Side-chain swaps in a minibinder against a hydrogenase maturation protease

The target was a hydrogenase maturation protease from unclassified Massilia, possibly just one domain of it.

Target sequence: MPARSIVLCAGLGTERDDLLTELLVRALREADIDARSTVVGAEQESPGPDAADLISTVFITYPVEATLAQWVEAAKDLHARLPNVLLVTIRLPFGEASVSQTLVQEHVDMVLRSFEESLAFVAPERTAQAA

Starting binder: NKLKVLLEILKEFLELFEFPFITRPIFEWIKEVFEEEYPESDLGEELDFYIEQFQNGEITLDELIEKLEDLFDRAEEEKRQ

Predicted starting complex, target first:
Amino acid sequence: MPARSIVLCAGLGTERDDLLTELLVRALREADIDARSTVVGAEQESPGPDAADLISTVFITYPVEATLAQWVEAAKDLHARLPNVLLVTIRLPFGEASVSQTLVQEHVDMVLRSFEESLAFVAPERTAQAA
Amino acid sequence: NKLKVLLEILKEFLELFEFPFITRPIFEWIKEVFEEEYPESDLGEELDFYIEQFQNGEITLDELIEKLEDLFDRAEEEKRQ
């Protein structure tokens, strides 16, 4: 069983989207998940290709400030660079709701509706135990 | 302003649902950003007090948001002096 314990949280490069991404990282870290942040398309301080093998899940927040086109481009870039991860987006209920679920699902492997669901996704035994 | 955006995010999360998973991390983050932006301000104690008042049920979310917005404006005015 591979020791792929890193959860990557990818920001879109805008102020609000990046703050939501960092908030998710902070919340997951409080739950003892090895969560890390990056910004797609910016100068990255990635630990290199060896760390990429340890990433099992990438969360990309559905845009609250960035455009859908920027989100689509980011999703494609993440899949190209990390082809073996599960790419998951989180559509918060207070965000943009104007785009169909079908369009969003064309670009990611899973759609979640809350930050709490992200914990259940990466550590289901902890969420079941805490409930 | 990063603090104002964090406050908007807090309001959006808490107005729709209480999210215990997110509530503590966002308050801690607001405190960290305040200390980074205004390291010489005495208003950090007032920040802590308002957050505590909210957590104890002594003020509403709307009251907390108003108090923090005023606090951030006062901190920025101090810095400009």
């Amino acid at each position: 069983m591979p020791a792929r314990s890193i959860v990557l949280c990818a920001g879109l490069g805008t102020e609000r989207d990046d703050l939501l991404t960092e908030l998710l990282v902070r919340a997951l870290r409080e739950a003892d998940i090895d969560a890390r942040s990056t910004v797609v398309g910016a100068e990255q301080e990635s630990p290199g290709p060896d760390a990429a093998d340890l990433i099992s899940t990438v969360f990309i927040t559905y845009p609250v400030e960035a455009t859908l086109a920027q989100w689509v481009e980011a999703a494609k870039d993440l899949h190209a660079r990390l082809p073996n991860v599960l790419l998951v987006t989180i559509r918060l209920p207070f965000g943009e709701a104007s785009v169909s679920q079908t369009l969003v699902q064309e670009h990611v492997d899973m759609v979640l509706r809350s930050f709490e669901e992200s914990l259940a996704f990466v550590a289901p035994e902890r969420t079941a135990q805490a409930a | 302003n990063k603090l104002k955006v964090l406050l908007e995010i807090l309001k959006e999360f808490l107005e729709l649902f209480e999210f215990p998973f997110i509530t503590r991390p966002i308050f801690e983050w607001i405190k960290e950003v305040f200390e980074e932006e205004y390291p010489e301000s005495d208003l950090g104690e007032e920040l802590d007090f308002y957050i505590e008042q909210f957590q104890n049920g002594e003020i509403t979310l709307d009251e907390l948001i108003e108090k923090l917005e005023d606090l951030f404006d006062r901190a920025e005015e101090e810095k400009r002096q």

Nothing was tested at the bench, so all structures and binding effects here are computed predictions.

The first design carried p.Trp29Leu and outperformed the starting binder in silico. In the binder's second helix, Trp29 had lain across target Leu19, Glu22, Leu23 and Arg26. Leucine kept only Glu22 and Leu23, while binder Glu18 picked up target Ser114. A compact hydrophobic side chain may simply have fitted better beside Leu23. This became the baseline, the design that later swaps were built on.

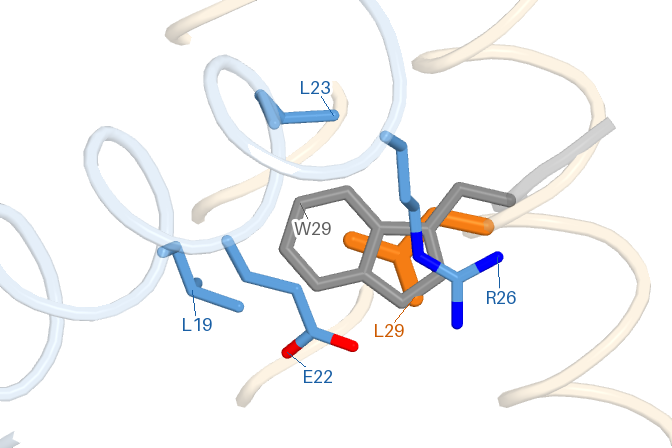
The p.Trp29Leu swap beside target Leu19, Glu22, Leu23 and Arg26, with the old side chain gray, the new one orange and target residues blue. Dashes in these pictures mark polar contacts in a single prediction; only those that persist from model to model count as bonds in the text.

Combining p.Leu6Met with p.Arg24Tyr was predicted to be harmful. Methionine in the first helix met target Leu19 just as leucine had. Tyrosine in the second helix leaned on target Glu30, which arginine had only grazed, and binder Pro25 lost that contact. Removing a positive charge near a glutamate may have cost something, but the swaps were not separated. The baseline stayed.

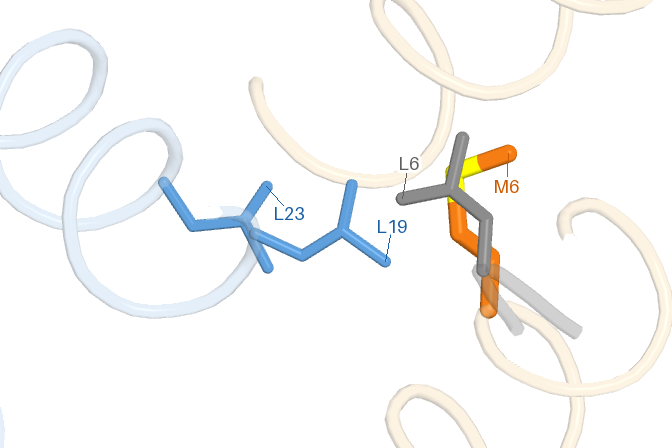
The p.Leu6Met swap with target Leu19 and Leu23.

With p.Val5His and p.Phe13Trp, both in the first helix, the design was expected to be a weaker binder and was dropped. His5 kept target Arg16 and Leu19 and added a hydrogen bond to Glu15. Phe13 had nestled among target Leu20, Leu92, Phe94 and Phe115, and tryptophan lost Leu20. Perhaps the larger ring sat less well in that hydrophobic pocket.

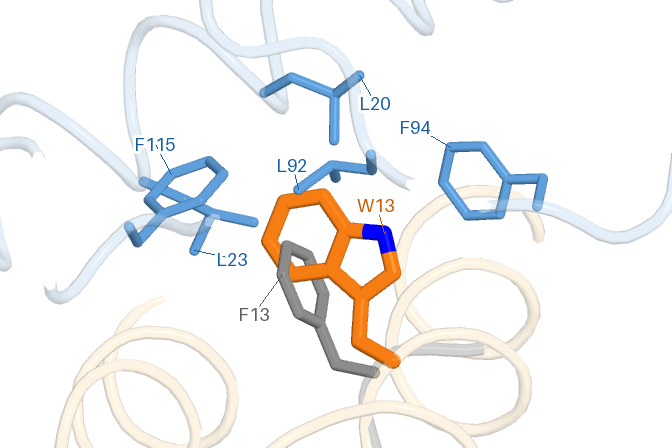
The p.Phe13Trp swap among target Leu20, Leu23, Leu92, Phe94 and Phe115.

The trio p.Glu12Asp, p.Leu16Met and p.Glu28Val was predicted to be harmless, though no improvement. Asp12 preserved the salt bridge to target Arg16 and the contact with Phe94, and Met16 covered target Pro93 and Phe94 as leucine had. Val28 removed a negative charge near target Glu30 but hardly reached the target. The baseline was unchanged.

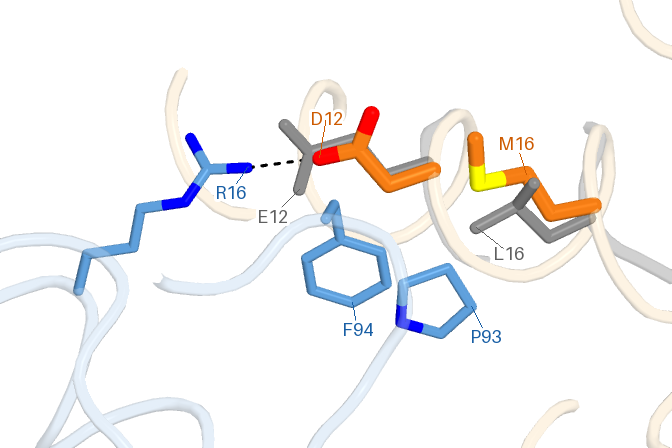
The p.Leu16Met and p.Glu12Asp swaps with target Arg16, Pro93 and Phe94.

Pairing p.Val5Ile with p.Pro25Ala gave a design expected to be a stronger binder. Isoleucine added target Glu15 to valine's contacts with Arg16 and Leu19. Alanine stayed against target Arg26 and Ala27 but let go of Glu30, and it may have suited the second helix better than proline. Elsewhere, binder Ile9 reached target Leu23, binder Phe17 reached target Pro93, and the backbone of binder Phe21 hydrogen-bonded to target Glu116. Both swaps entered the baseline, with the credit undivided.

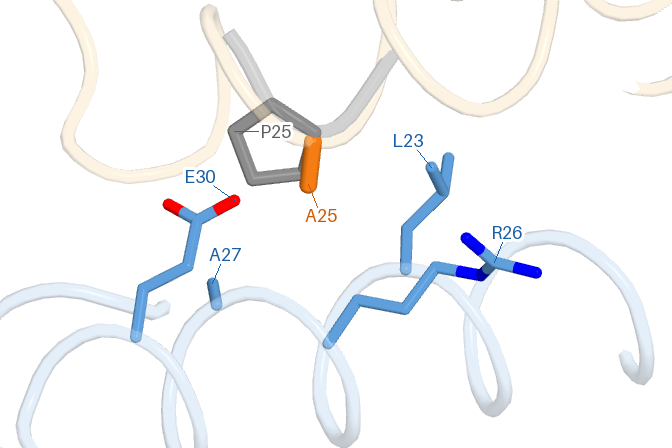
The p.Pro25Ala swap near target Leu23, Arg26, Ala27 and Glu30.

A design with p.Phe13Ala, p.Phe21Gln and p.Arg24Trp underperformed in silico. Ala13 made no lasting contact in the pocket phenylalanine had filled. In the second helix, Phe21 had touched target Ala27, Leu28, Phe115, Glu116 and Leu119, whereas glutamine met only Ala27 and Glu30. Trp24 rested on target Glu30 as arginine had. The lost hydrophobic burial was the likeliest cause, and the baseline stood.

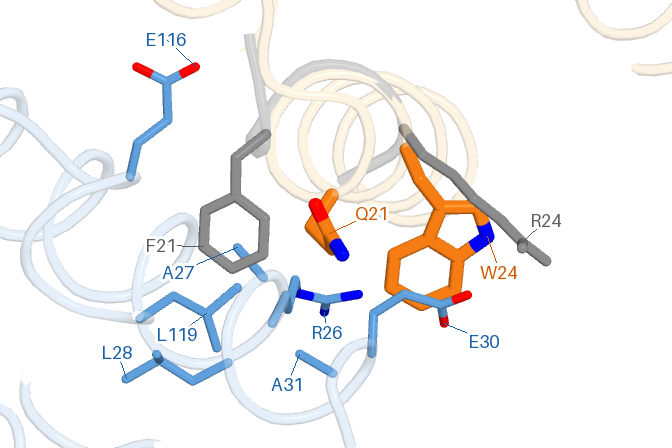
The p.Phe21Gln and p.Arg24Trp swaps with target Ala27, Leu28, Glu30, Glu116 and Leu119.

Next came p.Ile9Val, p.Phe17Lys and p.Ala25Glu, together predicted to be harmful. The shorter Val9 in the first helix held target Leu20 but lost Leu23. Lys17, in the binder's loop, gave up target Pro93. Glu25 lost target Ala27 and brought a negative charge close to Glu30. Any of these could have hurt, and none was kept.

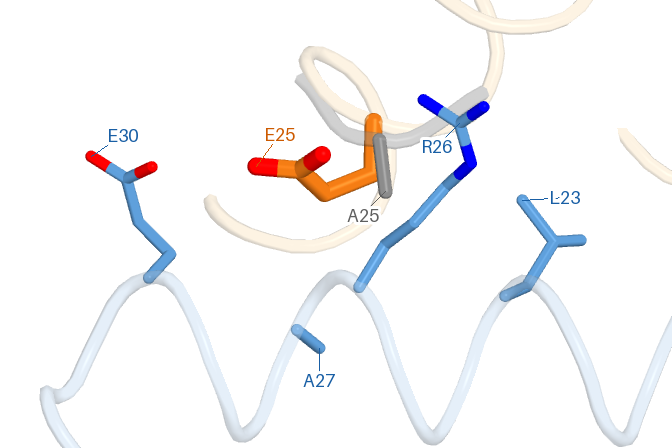
The p.Ala25Glu swap near target Leu23, Arg26, Ala27 and Glu30.

The set p.Lys2Leu, p.Glu8Tyr and p.Ala25Met was expected to make a much weaker binder. The binder docked differently altogether. Leu2 met target Arg16 and Leu20, where lysine had only brushed Glu15 and Leu19. Tyr8 traded a salt bridge with target Arg16 for Leu92, Pro93 and Phe94, and Met25 exchanged target Ala27 for Leu23. The added hydrophobic bulk may have encouraged a poorer arrangement, and the baseline was retained.

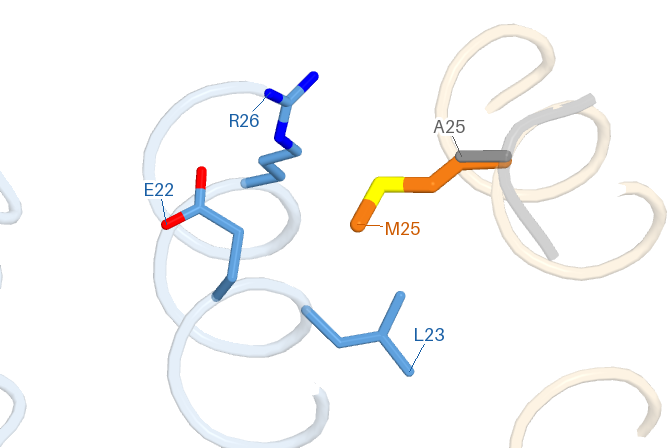
The p.Ala25Met swap with target Glu22, Leu23 and Arg26, the old binder overlaid on the new pose.

Introducing p.Ile5Arg, p.Leu16Met and p.Ile26Lys was predicted to be very harmful. Arg5 formed a salt bridge with target Glu15, but left Leu19 and sat near the like-charged Arg16. Met16 lost target Pro93, and Lys26 put a charge against target Leu23, previously met by isoleucine. The binder shifted, its Ile9 leaving target Leu20 and Leu23 and its Glu8 losing target Arg16. Since Met16 had been tolerated earlier, the new charges were the likelier culprits. The design was discarded.

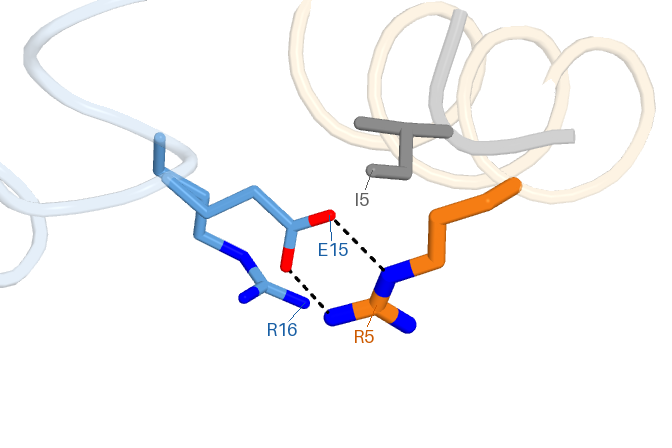
The p.Ile5Arg swap with target Glu15 and Arg16, the old binder overlaid on the new pose.

The design bearing p.Ile9Val and p.Phe21Tyr underperformed badly in silico and was set aside. Valine again fell short of target Leu23. Tyrosine kept target Ala27 and Leu119 but moved toward Glu30 and Ala31, abandoning Leu28, Phe115 and Glu116. Its hydroxyl may have been unwelcome in that largely nonpolar site. Binder Phe19 gained target Phe115, Glu116 and Leu119, apparently without making up the loss.

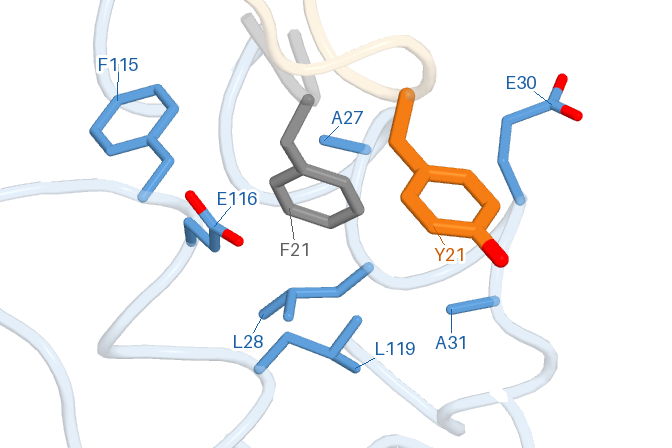
The p.Phe21Tyr swap among target Ala27, Leu28, Glu30, Ala31, Phe115, Glu116 and Leu119.

On its own, p.Glu8Gly was predicted to be harmful. The salt bridge to target Arg16 disappeared, as did binder Phe17's contact with target Pro93 and binder Phe21's hydrogen bond to target Glu116. Glycine also tends to loosen helices, so the cost need not have come from the missing charge. The baseline kept Glu8.

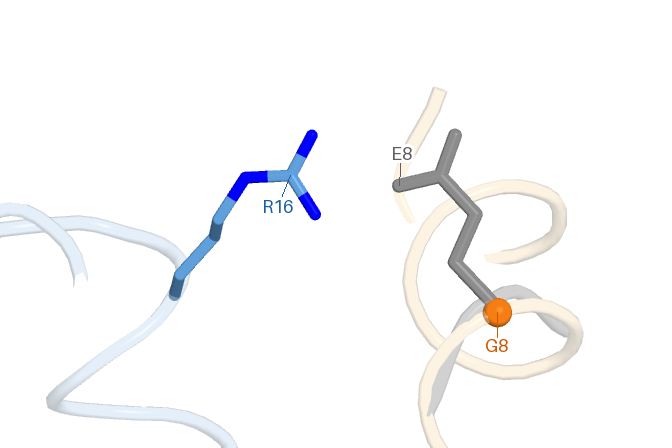
The p.Glu8Gly swap opposite target Arg16.

The loop swap p.Phe19Ser performed about the same as the baseline in silico and was not adopted. Phenylalanine had only skimmed target Glu116. Serine hydrogen-bonded to it, while binder Phe21 lost its own bond there and binder Ala25 lost target Arg26. This position seemed not to need a ring.

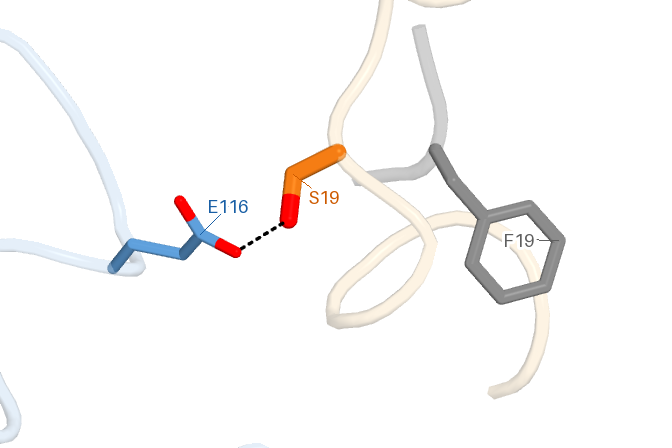
The p.Phe19Ser swap beside target Glu116.

With p.Ala25Lys and p.Ile26Phe, a far weaker binder was expected. Lys25 left target Arg26 and Ala27 for a salt bridge with Glu30, and Phe26 touched target Leu23 as isoleucine had. Binder Ile9, Phe17 and Phe21 lost target Leu23, Pro93 and Phe115, respectively. The extra bulk may have propped the second helix away from the target. Neither swap was kept.

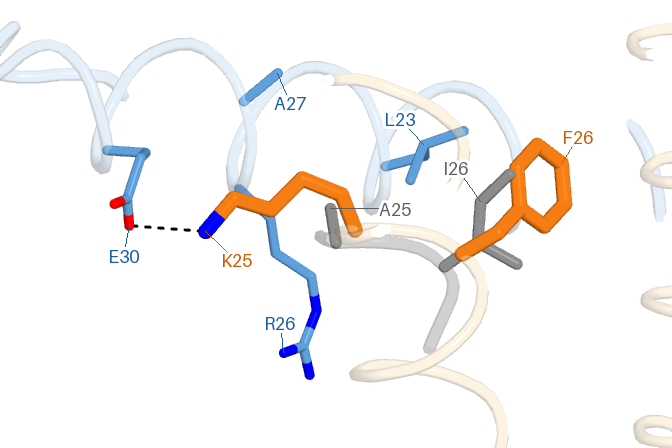
The p.Ala25Lys and p.Ile26Phe swaps with target Leu23, Arg26, Ala27 and Glu30.

Together, p.Ile5Val and p.Phe21Tyr underperformed in silico, leaving the baseline in place. Valine gave up target Glu15. Tyrosine once more drifted from target Leu28, Phe115 and Glu116 toward Glu30 and Ala31, and binder Ile22 lost target Leu23. The repeated displacement pointed to tyrosine, although it was never tried alone.

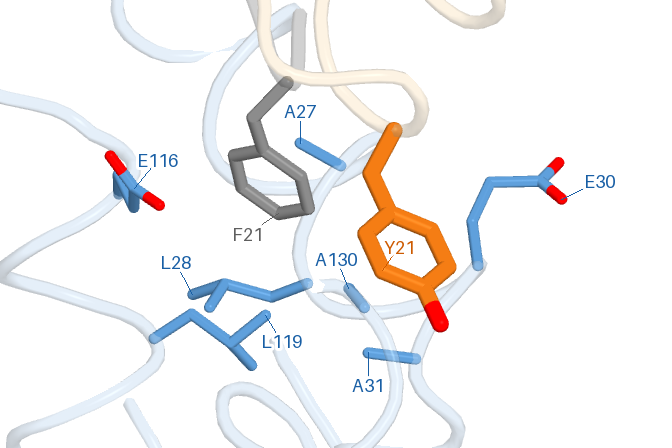
The p.Phe21Tyr swap with target Ala27, Leu28, Glu30, Ala31, Glu116, Leu119 and Ala130.

The combination of p.Glu8Ile, p.Ala25Val and p.Glu32Asp was predicted to be helpful and became the baseline. Ile8 surrendered the salt bridge and scarcely reached target Arg16. Val25 kept alanine's partners, target Arg26 and Ala27, and Asp32 in the second helix kept the salt bridge to Arg26. Valine may have filled its space more snugly, but the contacts did not explain the gain. The salt bridge from binder position 8 was evidently dispensable here.

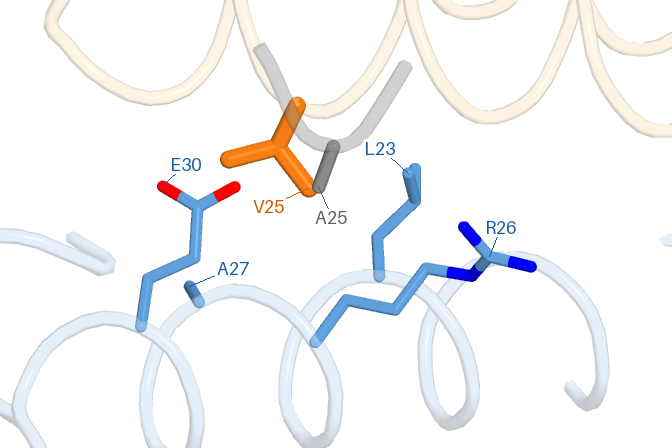
The p.Ala25Val swap near target Leu23, Arg26, Ala27 and Glu30.

Applying p.Leu16Ile and p.Val25Ala gave what was expected to be a weaker binder. Ile16 still touched target Pro93 and Phe94, while Ala25 held target Ala27 but lost Arg26. That was consistent with valine fitting better, though isoleucine's branching could also have mattered. The baseline did not change.

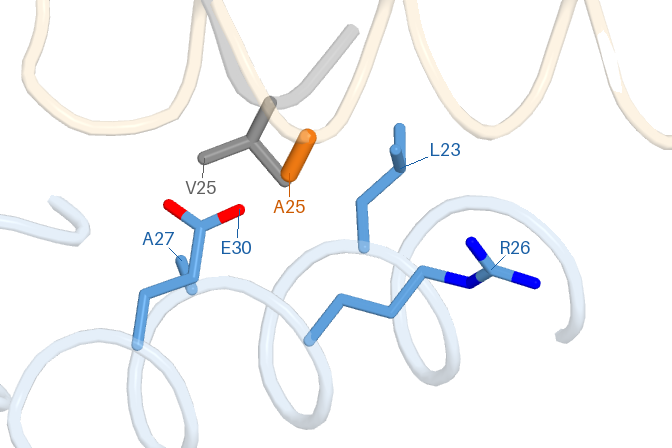
The p.Val25Ala swap near target Leu23, Arg26, Ala27 and Glu30.

The design with p.Ile5Ala and p.Leu16Phe outperformed the baseline in silico. Alanine withdrew from target Arg16 and Leu19, keeping only Glu15. Phe16 lay against target Pro93 and Phe94, as leucine had, and binder Phe17 gained target Leu92. An aromatic ring plausibly suited the proline and phenylalanine, although the smaller residue at position 5 might equally have let the helix settle. Both swaps were kept.

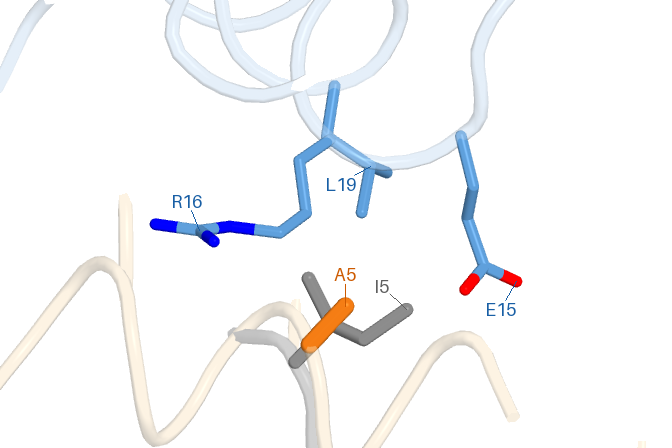
The p.Ile5Ala swap with target Glu15, Arg16 and Leu19.

That design was the best overall, with a confidently modelled interface, and was expected to be a much stronger binder than the start. It carried p.Val5Ala, p.Glu8Ile, p.Leu16Phe, p.Pro25Val, p.Trp29Leu and p.Glu32Asp.

Final binder: NKLKALLIILKEFLEFFEFPFITRVIFELIKDVFEEEYPESDLGEELDFYIEQFQNGEITLDELIEKLEDLFDRAEEEKRQ

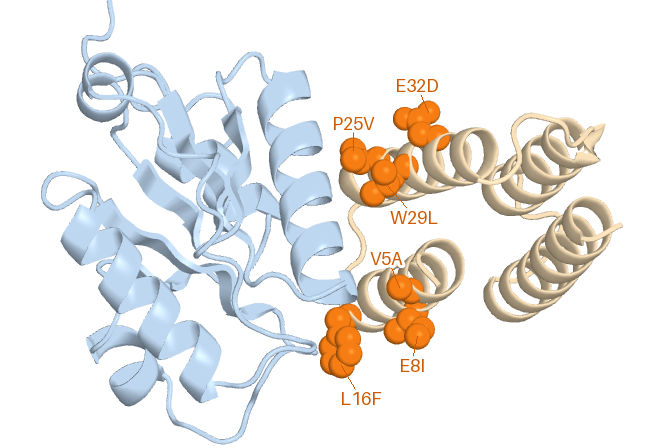
The final complex, with the target pale blue, the binder pale orange and side chains that differ from the start as orange spheres.

For this target, the predictions favored a hydrophobic center, with the caveat that most swaps were made in groups. Binder Phe13, Phe16 and Phe17 covered the patch around target Leu92, Pro93 and Phe94, and binder Phe21 sat between target Ala27 and Leu119. Aliphatic side chains at binder positions 6, 9, 22, 26 and 29 lined target Leu19, Leu20 and Leu23. Compact nonpolar residues suited binder positions 5 and 25. At the rim, binder Glu12, Arg24 and Asp32 paired with target Arg16, Glu30 and Arg26.

The predictions argued against replacing binder Phe13 or Phe21, even with other aromatics, and against shortening Ile9. They also disfavored glycine at binder position 8, long or charged side chains at 5 and 25, and lysine or phenylalanine at 26. A new salt bridge or hydrogen bond did not rescue any design that had lost hydrophobic contact in the center.